A tyrosine on one of the target's helices is the landmark of this binding site, offering both an aromatic ring and a hydroxyl group to a partner. The target is a bacterial SnoaL-like domain-containing protein, and the binder is a nanobody of 115 residues. Every structure and outcome described here is a prediction, with no affinity measurement behind it.

Target sequence: MSKLIIQKFITAANSYDTQTVLDLFATDAVIDDVSVGENFEGLAGIKKYITTFFFGYHTKTELLSLEHTETGKILAKVDFTGDFGHETGGLEFRFNEAGLITIINAFLD

Starting nanobody: QLQLVESGGGLVQAGGSMRLSCAASRNMAGYIMGWHRQAPGKQRELVAKILDDFTNYADSVKGRFTISRDNTKNTVYLQMNSLKVEDTAVYYCAAKTPFVKSDYWGQGTQVTVSS

Residues are numbered sequentially along each chain, without an antibody numbering scheme. In the starting model, that tyrosine, Tyr57, meets both CDR1 and CDR3 of the binder, while CDR2 lies against target Glu38, Lys48, Thr52 and Phe53. Each trial mutates the best design so far, called the parent, and is compared with it.

## Trial 1: G30L+T97L

With G30L+T97L, predicted binding goes down sharply. In the parent, the backbone of Gly30 in CDR1 hydrogen bonds to target Tyr57, as does Thr97 in CDR3. The double mutant cannot be placed reliably on the target. Leucines may crowd the tyrosine or disrupt its polar contacts, but the two mutations cannot be judged separately. Neither is kept.

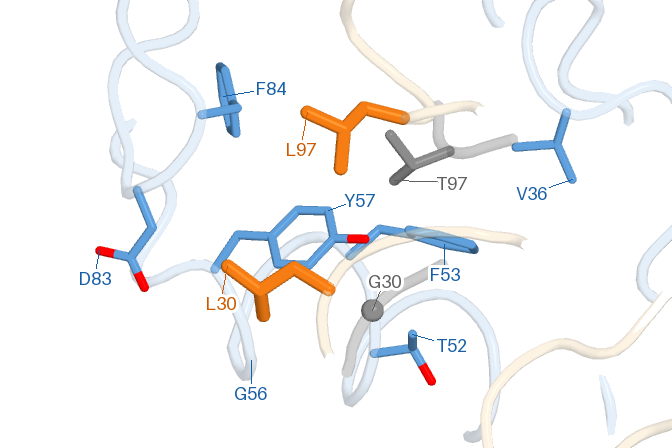
G30L+T97L, with old side chains in gray, new ones in orange and target residues, including Phe53 and Tyr57, in blue. Throughout, dashed lines are the polar contacts of just the one model drawn; the description keeps to bonds found in a majority of the models.

## Trial 2: F54S

Following F54S, predicted affinity increases relative to the parent. The binder's Phe54, in CDR2, rests against target Lys48, whereas serine only grazes it, and binder Leu51 also loses contact with target Thr52. Reduced contact does not explain a gain, although a small polar group may suit the charged end of a lysine better than a large hydrophobic ring. This variant becomes the parent.

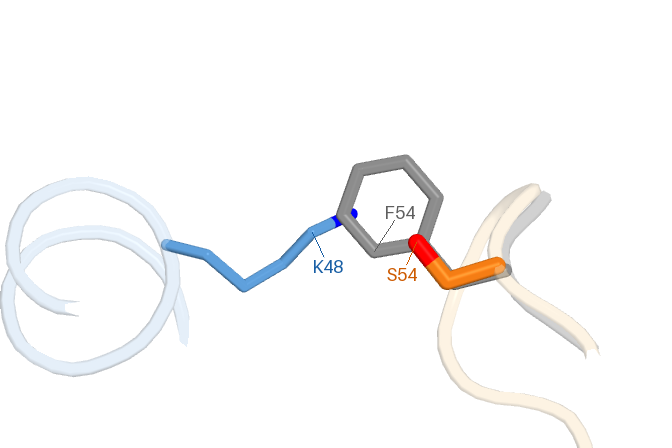
F54S beside target Lys48.

## Trial 3: L51E

Put simply, L51E is expected to make the binder stick far less tightly. Leu51 in CDR2 lies against Lys48 and Phe53 in a helical part of the target, and with glutamate no dependable bound arrangement emerges. The nearby lysine could offer a charge partner, but the cost of burying a carboxylate against phenylalanine probably outweighs it. Leu51 stays.

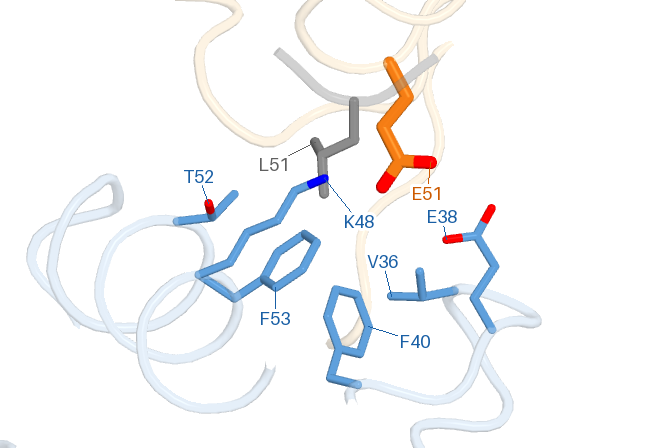
L51E among target Glu38, Phe40, Lys48 and Phe53.

## Trial 4: G30H+Y31F

Carrying G30H+Y31F, the nanobody is predicted to bind more readily. His30 keeps the backbone hydrogen bond that glycine makes to target Tyr57, adds one to the backbone of target Gly56, and settles against Thr52, Gly56 and Tyr57. Its CDR1 neighbour at position 31 only brushes Tyr57, whether as tyrosine or phenylalanine. The new contacts suggest a benefit from filling the space beside the helix, but neither mutation is tested alone. Both are carried forward.

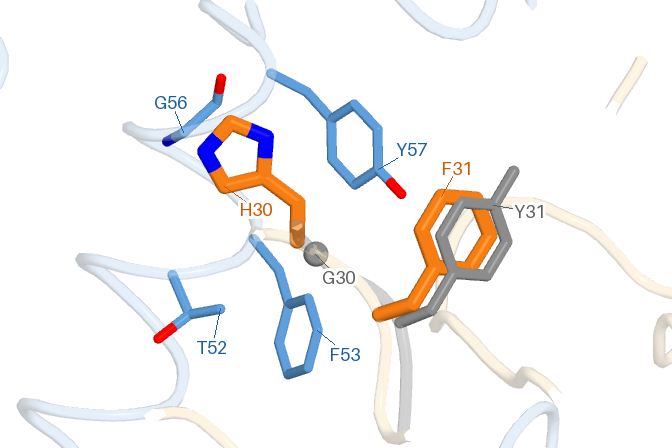
G30H+Y31F beside target Thr52, Phe53, Gly56 and Tyr57.

## Trial 5: K49A

What happens with K49A is that computed binding goes down. The binder's Lys49, in CDR2, lies along Glu38 on a target strand and forms a salt bridge with it. Alanine is uncharged and scarcely reaches the glutamate. Binder Ser54 gains contact with target Lys48, but this apparently cannot replace the ion pair. The parent is retained.

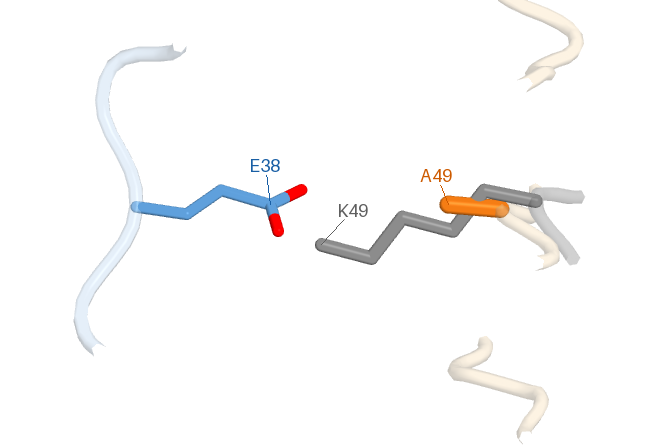
K49A opposite target Glu38.

## Trial 6: K96F+F99W

Modelled affinity decreases greatly after K96F+F99W. In the parent's CDR3, Lys96 touches target Val36, and Phe99 occupies a largely aromatic pocket formed by target Phe53, Phe54, Tyr57, Thr59, Phe80 and Phe84. The variant has no trustworthy placement. Tryptophan may be too large for the pocket, though the new ring at position 96 could also be responsible. Both mutations are dropped.

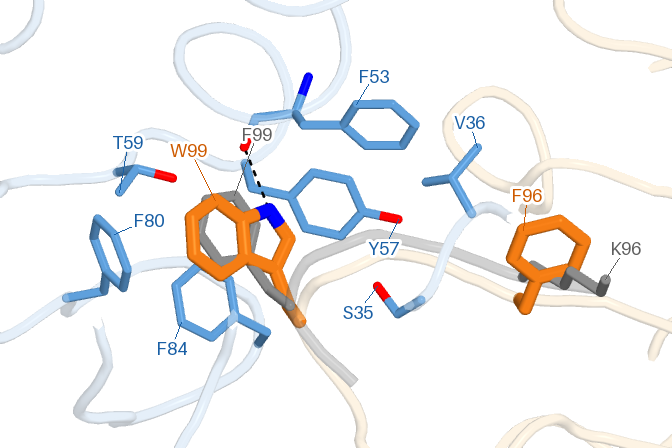
K96F+F99W with target Val36, Phe53, Tyr57, Phe80 and Phe84.

## Trial 7: K101L

K101L makes the binder hold much less tightly in the prediction. Lys101 in CDR3 leans on Asp109, the last residue of the target chain, and hydrogen bonds to its backbone. A leucine side chain cannot donate a hydrogen bond or complement an acidic neighbour, which may be why the model finds no convincing complex. The lysine is kept.

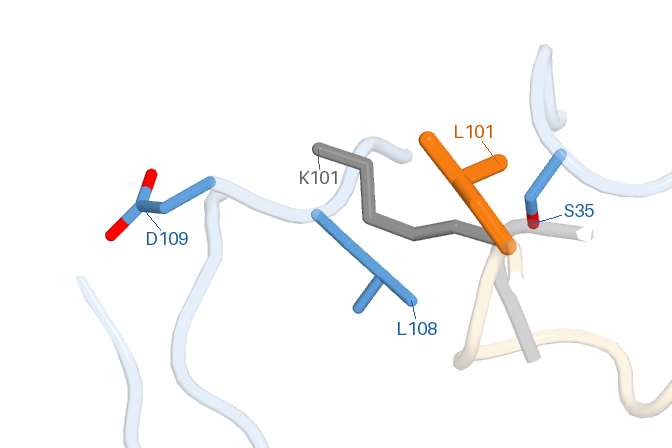
K101L near target Ser35, Leu108 and Asp109.

## Trial 8: K101F

Bearing K101F, the nanobody is expected to bind far less readily. An aromatic ring replaces the lysine that meets target Asp109, and the binding geometry becomes too uncertain to assign new contacts. Although target Leu108 offers hydrophobic surface nearby, a larger nonpolar group does not appear to compensate for the polar interaction. The parent is unchanged.

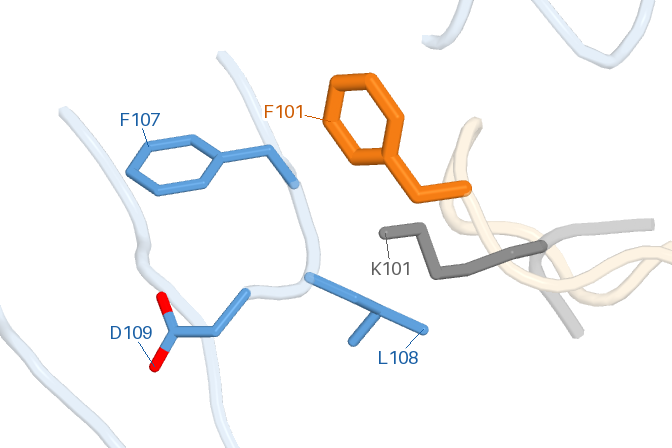
K101F near target Phe107, Leu108 and Asp109.

## Trial 9: K101I

With K101I, predicted binding falls steeply. Isoleucine is shorter than lysine and branches close to the backbone, and no reliable arrangement replaces the parent's contact with target Asp109. Since differently shaped hydrophobic residues all fare poorly here, the likely cause is what they all lack: a flexible chain ending in a charged hydrogen bond donor. Lys101 remains.

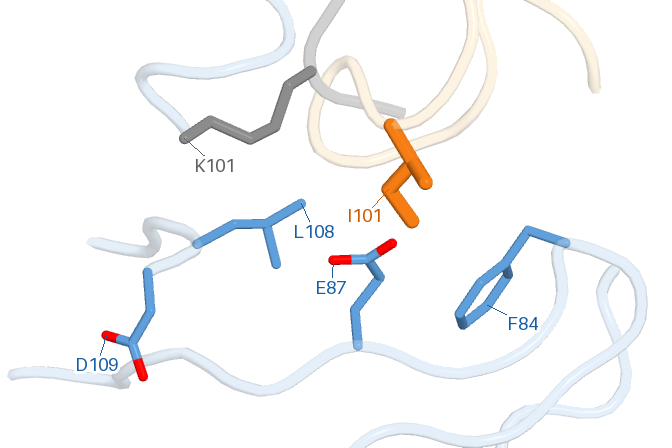
K101I with target Phe84, Glu87, Leu108 and Asp109.

## Trial 10: F99M

Relative to the parent, computed affinity decreases following F99M. Methionine reaches the same target pocket residues as phenylalanine, but the adjacent binder residue, Pro98, loses its backbone hydrogen bond to target Ser35. Touching the same residues need not mean fitting them equally well. A flexible thioether probably fills an aromatic pocket, and steadies the loop, less effectively than a flat ring. Phe99 stays.

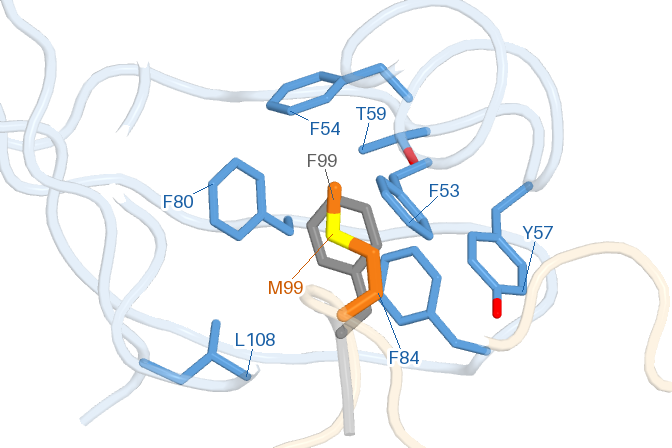
F99M among target Phe53, Phe54, Tyr57, Thr59, Phe80 and Phe84.

## Trial 11: T97G

In short, T97G is predicted to loosen the binder's hold greatly. Thr97 both hydrogen bonds to target Tyr57 and rests against it, whereas glycine makes only glancing contact with target Ser35 and Val36. The effect spreads to binder Pro98, which loses its contacts with target Asp33 and Tyr49 and its hydrogen bond to Ser35. Threonine thus seems to shape CDR3 as well as engage the target, a role for which glycine may be too flexible. The mutation is discarded.

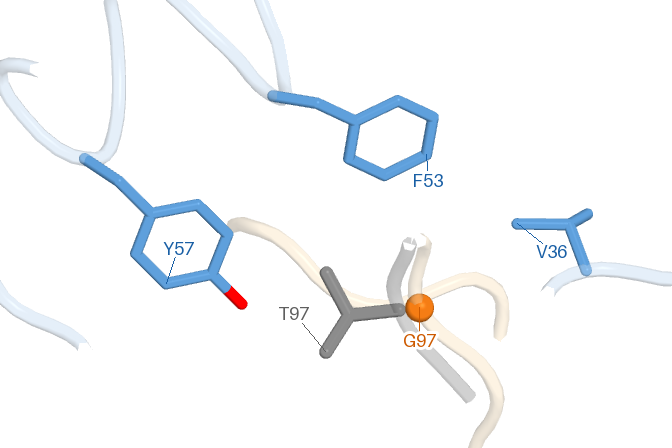
T97G beside target Val36, Phe53 and Tyr57.

## Trial 12: P98R

With P98R in place, the modelled nanobody binds much less readily. Pro98 in CDR3 nestles among target Asp33, Val36, Tyr49 and Phe53, with its backbone bonded to Ser35. Arginine could in principle pair with the aspartate, yet no credible bound structure results. Its long side chain probably overfills the space, and the loop also loses the restraint of the proline ring. Pro98 is retained.

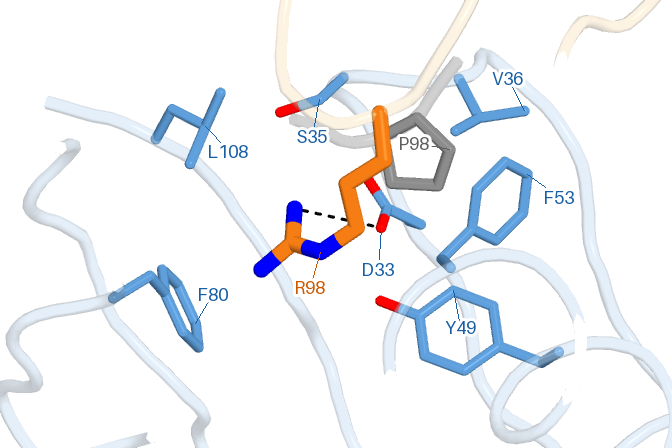
P98R among target Asp33, Ser35, Val36, Tyr49 and Phe53.

## Trial 13: F99V

What follows F99V is a large drop in predicted binding. Valine still touches target Tyr57 and Phe84 but no longer reaches Phe53, Phe54, Thr59 or Phe80, and the hydrogen bond from binder Pro98 to target Ser35 is again lost. Taken with the milder loss for methionine, this suggests that the pocket needs both reach and aromatic shape from position 99. The parent stands.

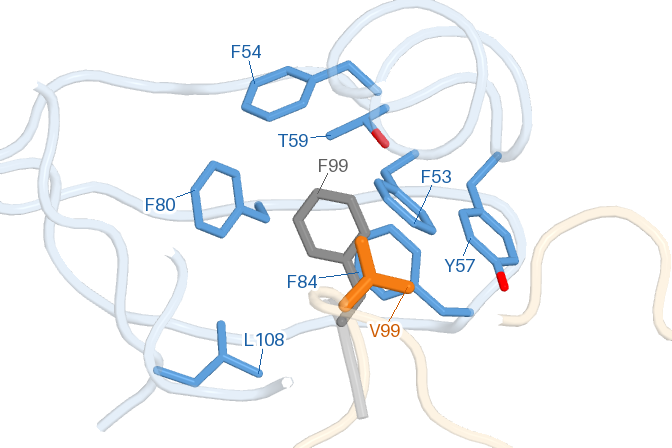
F99V with target Phe53, Phe54, Tyr57, Thr59, Phe80 and Phe84.

## Trial 14: H30V

Following H30V, predicted affinity increases over that of the parent. Valine keeps CDR1 against target Gly56 and Tyr57, while giving up histidine's contact with Thr52 and the hydrogen bonds to Gly56 and Tyr57. The contacts alone do not account for the improvement. One possibility is that a compact nonpolar side chain covers this surface without the cost of stripping water from histidine. Val30 joins the parent.

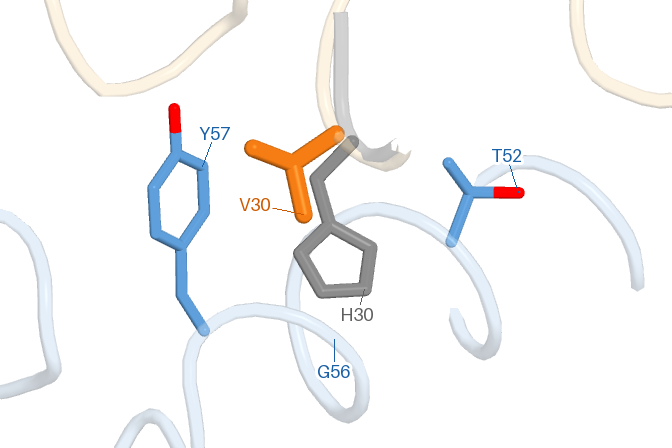
H30V beside target Thr52, Gly56 and Tyr57.

## Trial 15: L51I+D53E

Put simply, L51I+D53E makes the binder stick less tightly in the model. In CDR2, isoleucine meets target Phe40, Lys48 and Phe53, just as leucine does in this parent. Binder Asp53 only skims Lys48, and its replacement has no persistent target contact. Farther away, binder Phe99 loses touch with target Thr59. Altered branching at position 51 might shift how the nanobody sits, but the effects of these conservative mutations cannot be separated. Neither is kept.

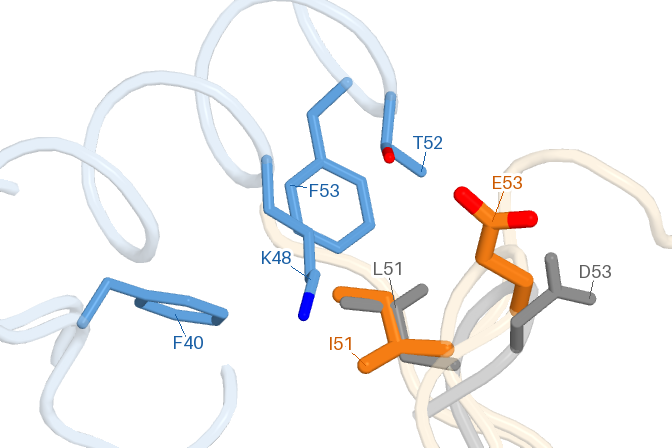
L51I+D53E near target Phe40, Lys48, Thr52 and Phe53.

## Trial 16: V30Y+F31Y

Carrying V30Y+F31Y, the nanobody is predicted to bind less readily. Tyr30 retains valine's contacts with target Gly56 and Tyr57, reaches Thr52 and restores the backbone hydrogen bond to Tyr57. Binder position 31 remains at the fringe of that tyrosine. The added contacts leave the loss unexplained, and either the bulk at position 30 or the restored hydroxyl at 31 could contribute. Val30 and Phe31 stay.

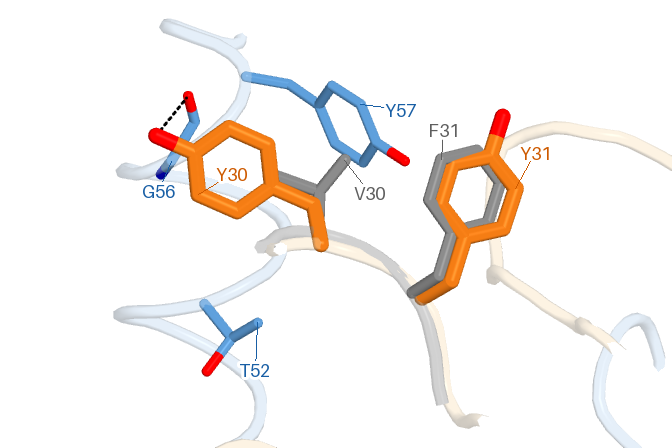
V30Y+F31Y beside target Thr52, Gly56 and Tyr57.

## Trial 17: M28I

With M28I, computed binding stays about where it is. Neither methionine nor isoleucine at this CDR1 position makes lasting contact with the target, so exchanging one hydrophobic residue for another presumably leaves the interface undisturbed. The parent keeps Met28.

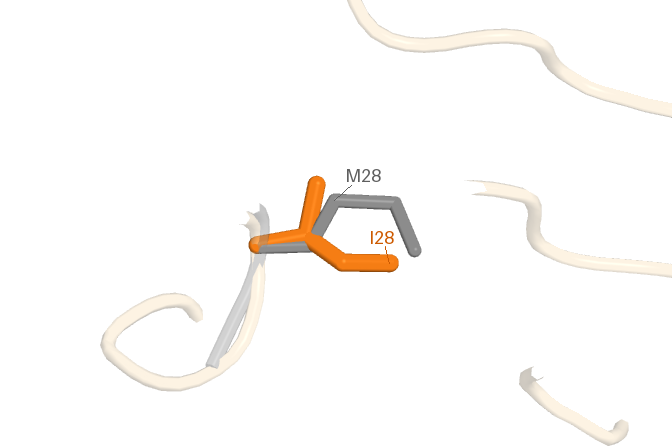
M28I, with no target residue close enough to be drawn.

## The resulting design

The best design overall is the variant from trial 14, which differs from the start by G30V+Y31F+F54S. Its predicted binding is far better than that of the starting nanobody, although the interface is modelled with only moderate confidence.

Final nanobody: QLQLVESGGGLVQAGGSMRLSCAASRNMAVFIMGWHRQAPGKQRELVAKILDDSTNYADSVKGRFTISRDNTKNTVYLQMNSLKVEDTAVYYCAAKTPFVKSDYWGQGTQVTVSS

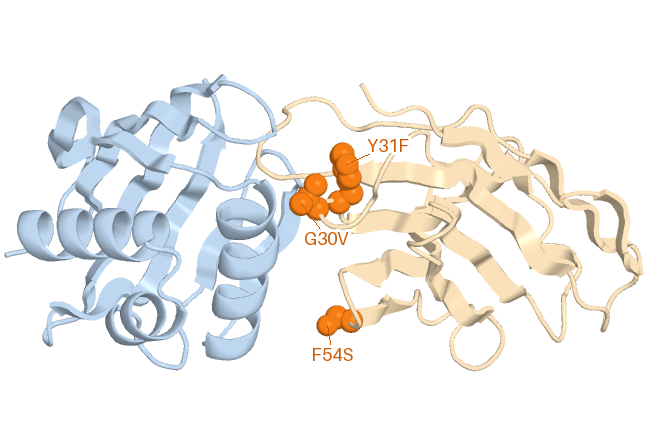
The whole final complex, with the target in pale blue, the binder in pale orange and the side chains that differ from the start as orange spheres.

The predictions favor an interface carried by CDR3. Binder Thr97 supplies a hydrogen bond to target Tyr57, Pro98 provides a compact, rigid fit beside target Ser35 and Val36, and Phe99 places a phenyl ring in the aromatic pocket. Lys101 offers a long, charged donor near target Asp109.

In CDR2, they favor a positive charge at position 49 opposite target Glu38, leucine at 51 against target Phe40 and Phe53, and a small polar residue at 54, where serine hydrogen bonds to target Lys48 in the final model. In CDR1, they favor a compact valine at 30 against target Gly56 and Tyr57. The separate contribution of Phe31 is unresolved.

The changes to avoid, on these predictions, are glycine at binder position 97, arginine at 98, smaller or more flexible side chains at 99, hydrophobic residues at 101, a negative charge at 51 and loss of the positive charge at 49. Extra contacts alone, as position 30 shows, do not ensure better predicted binding.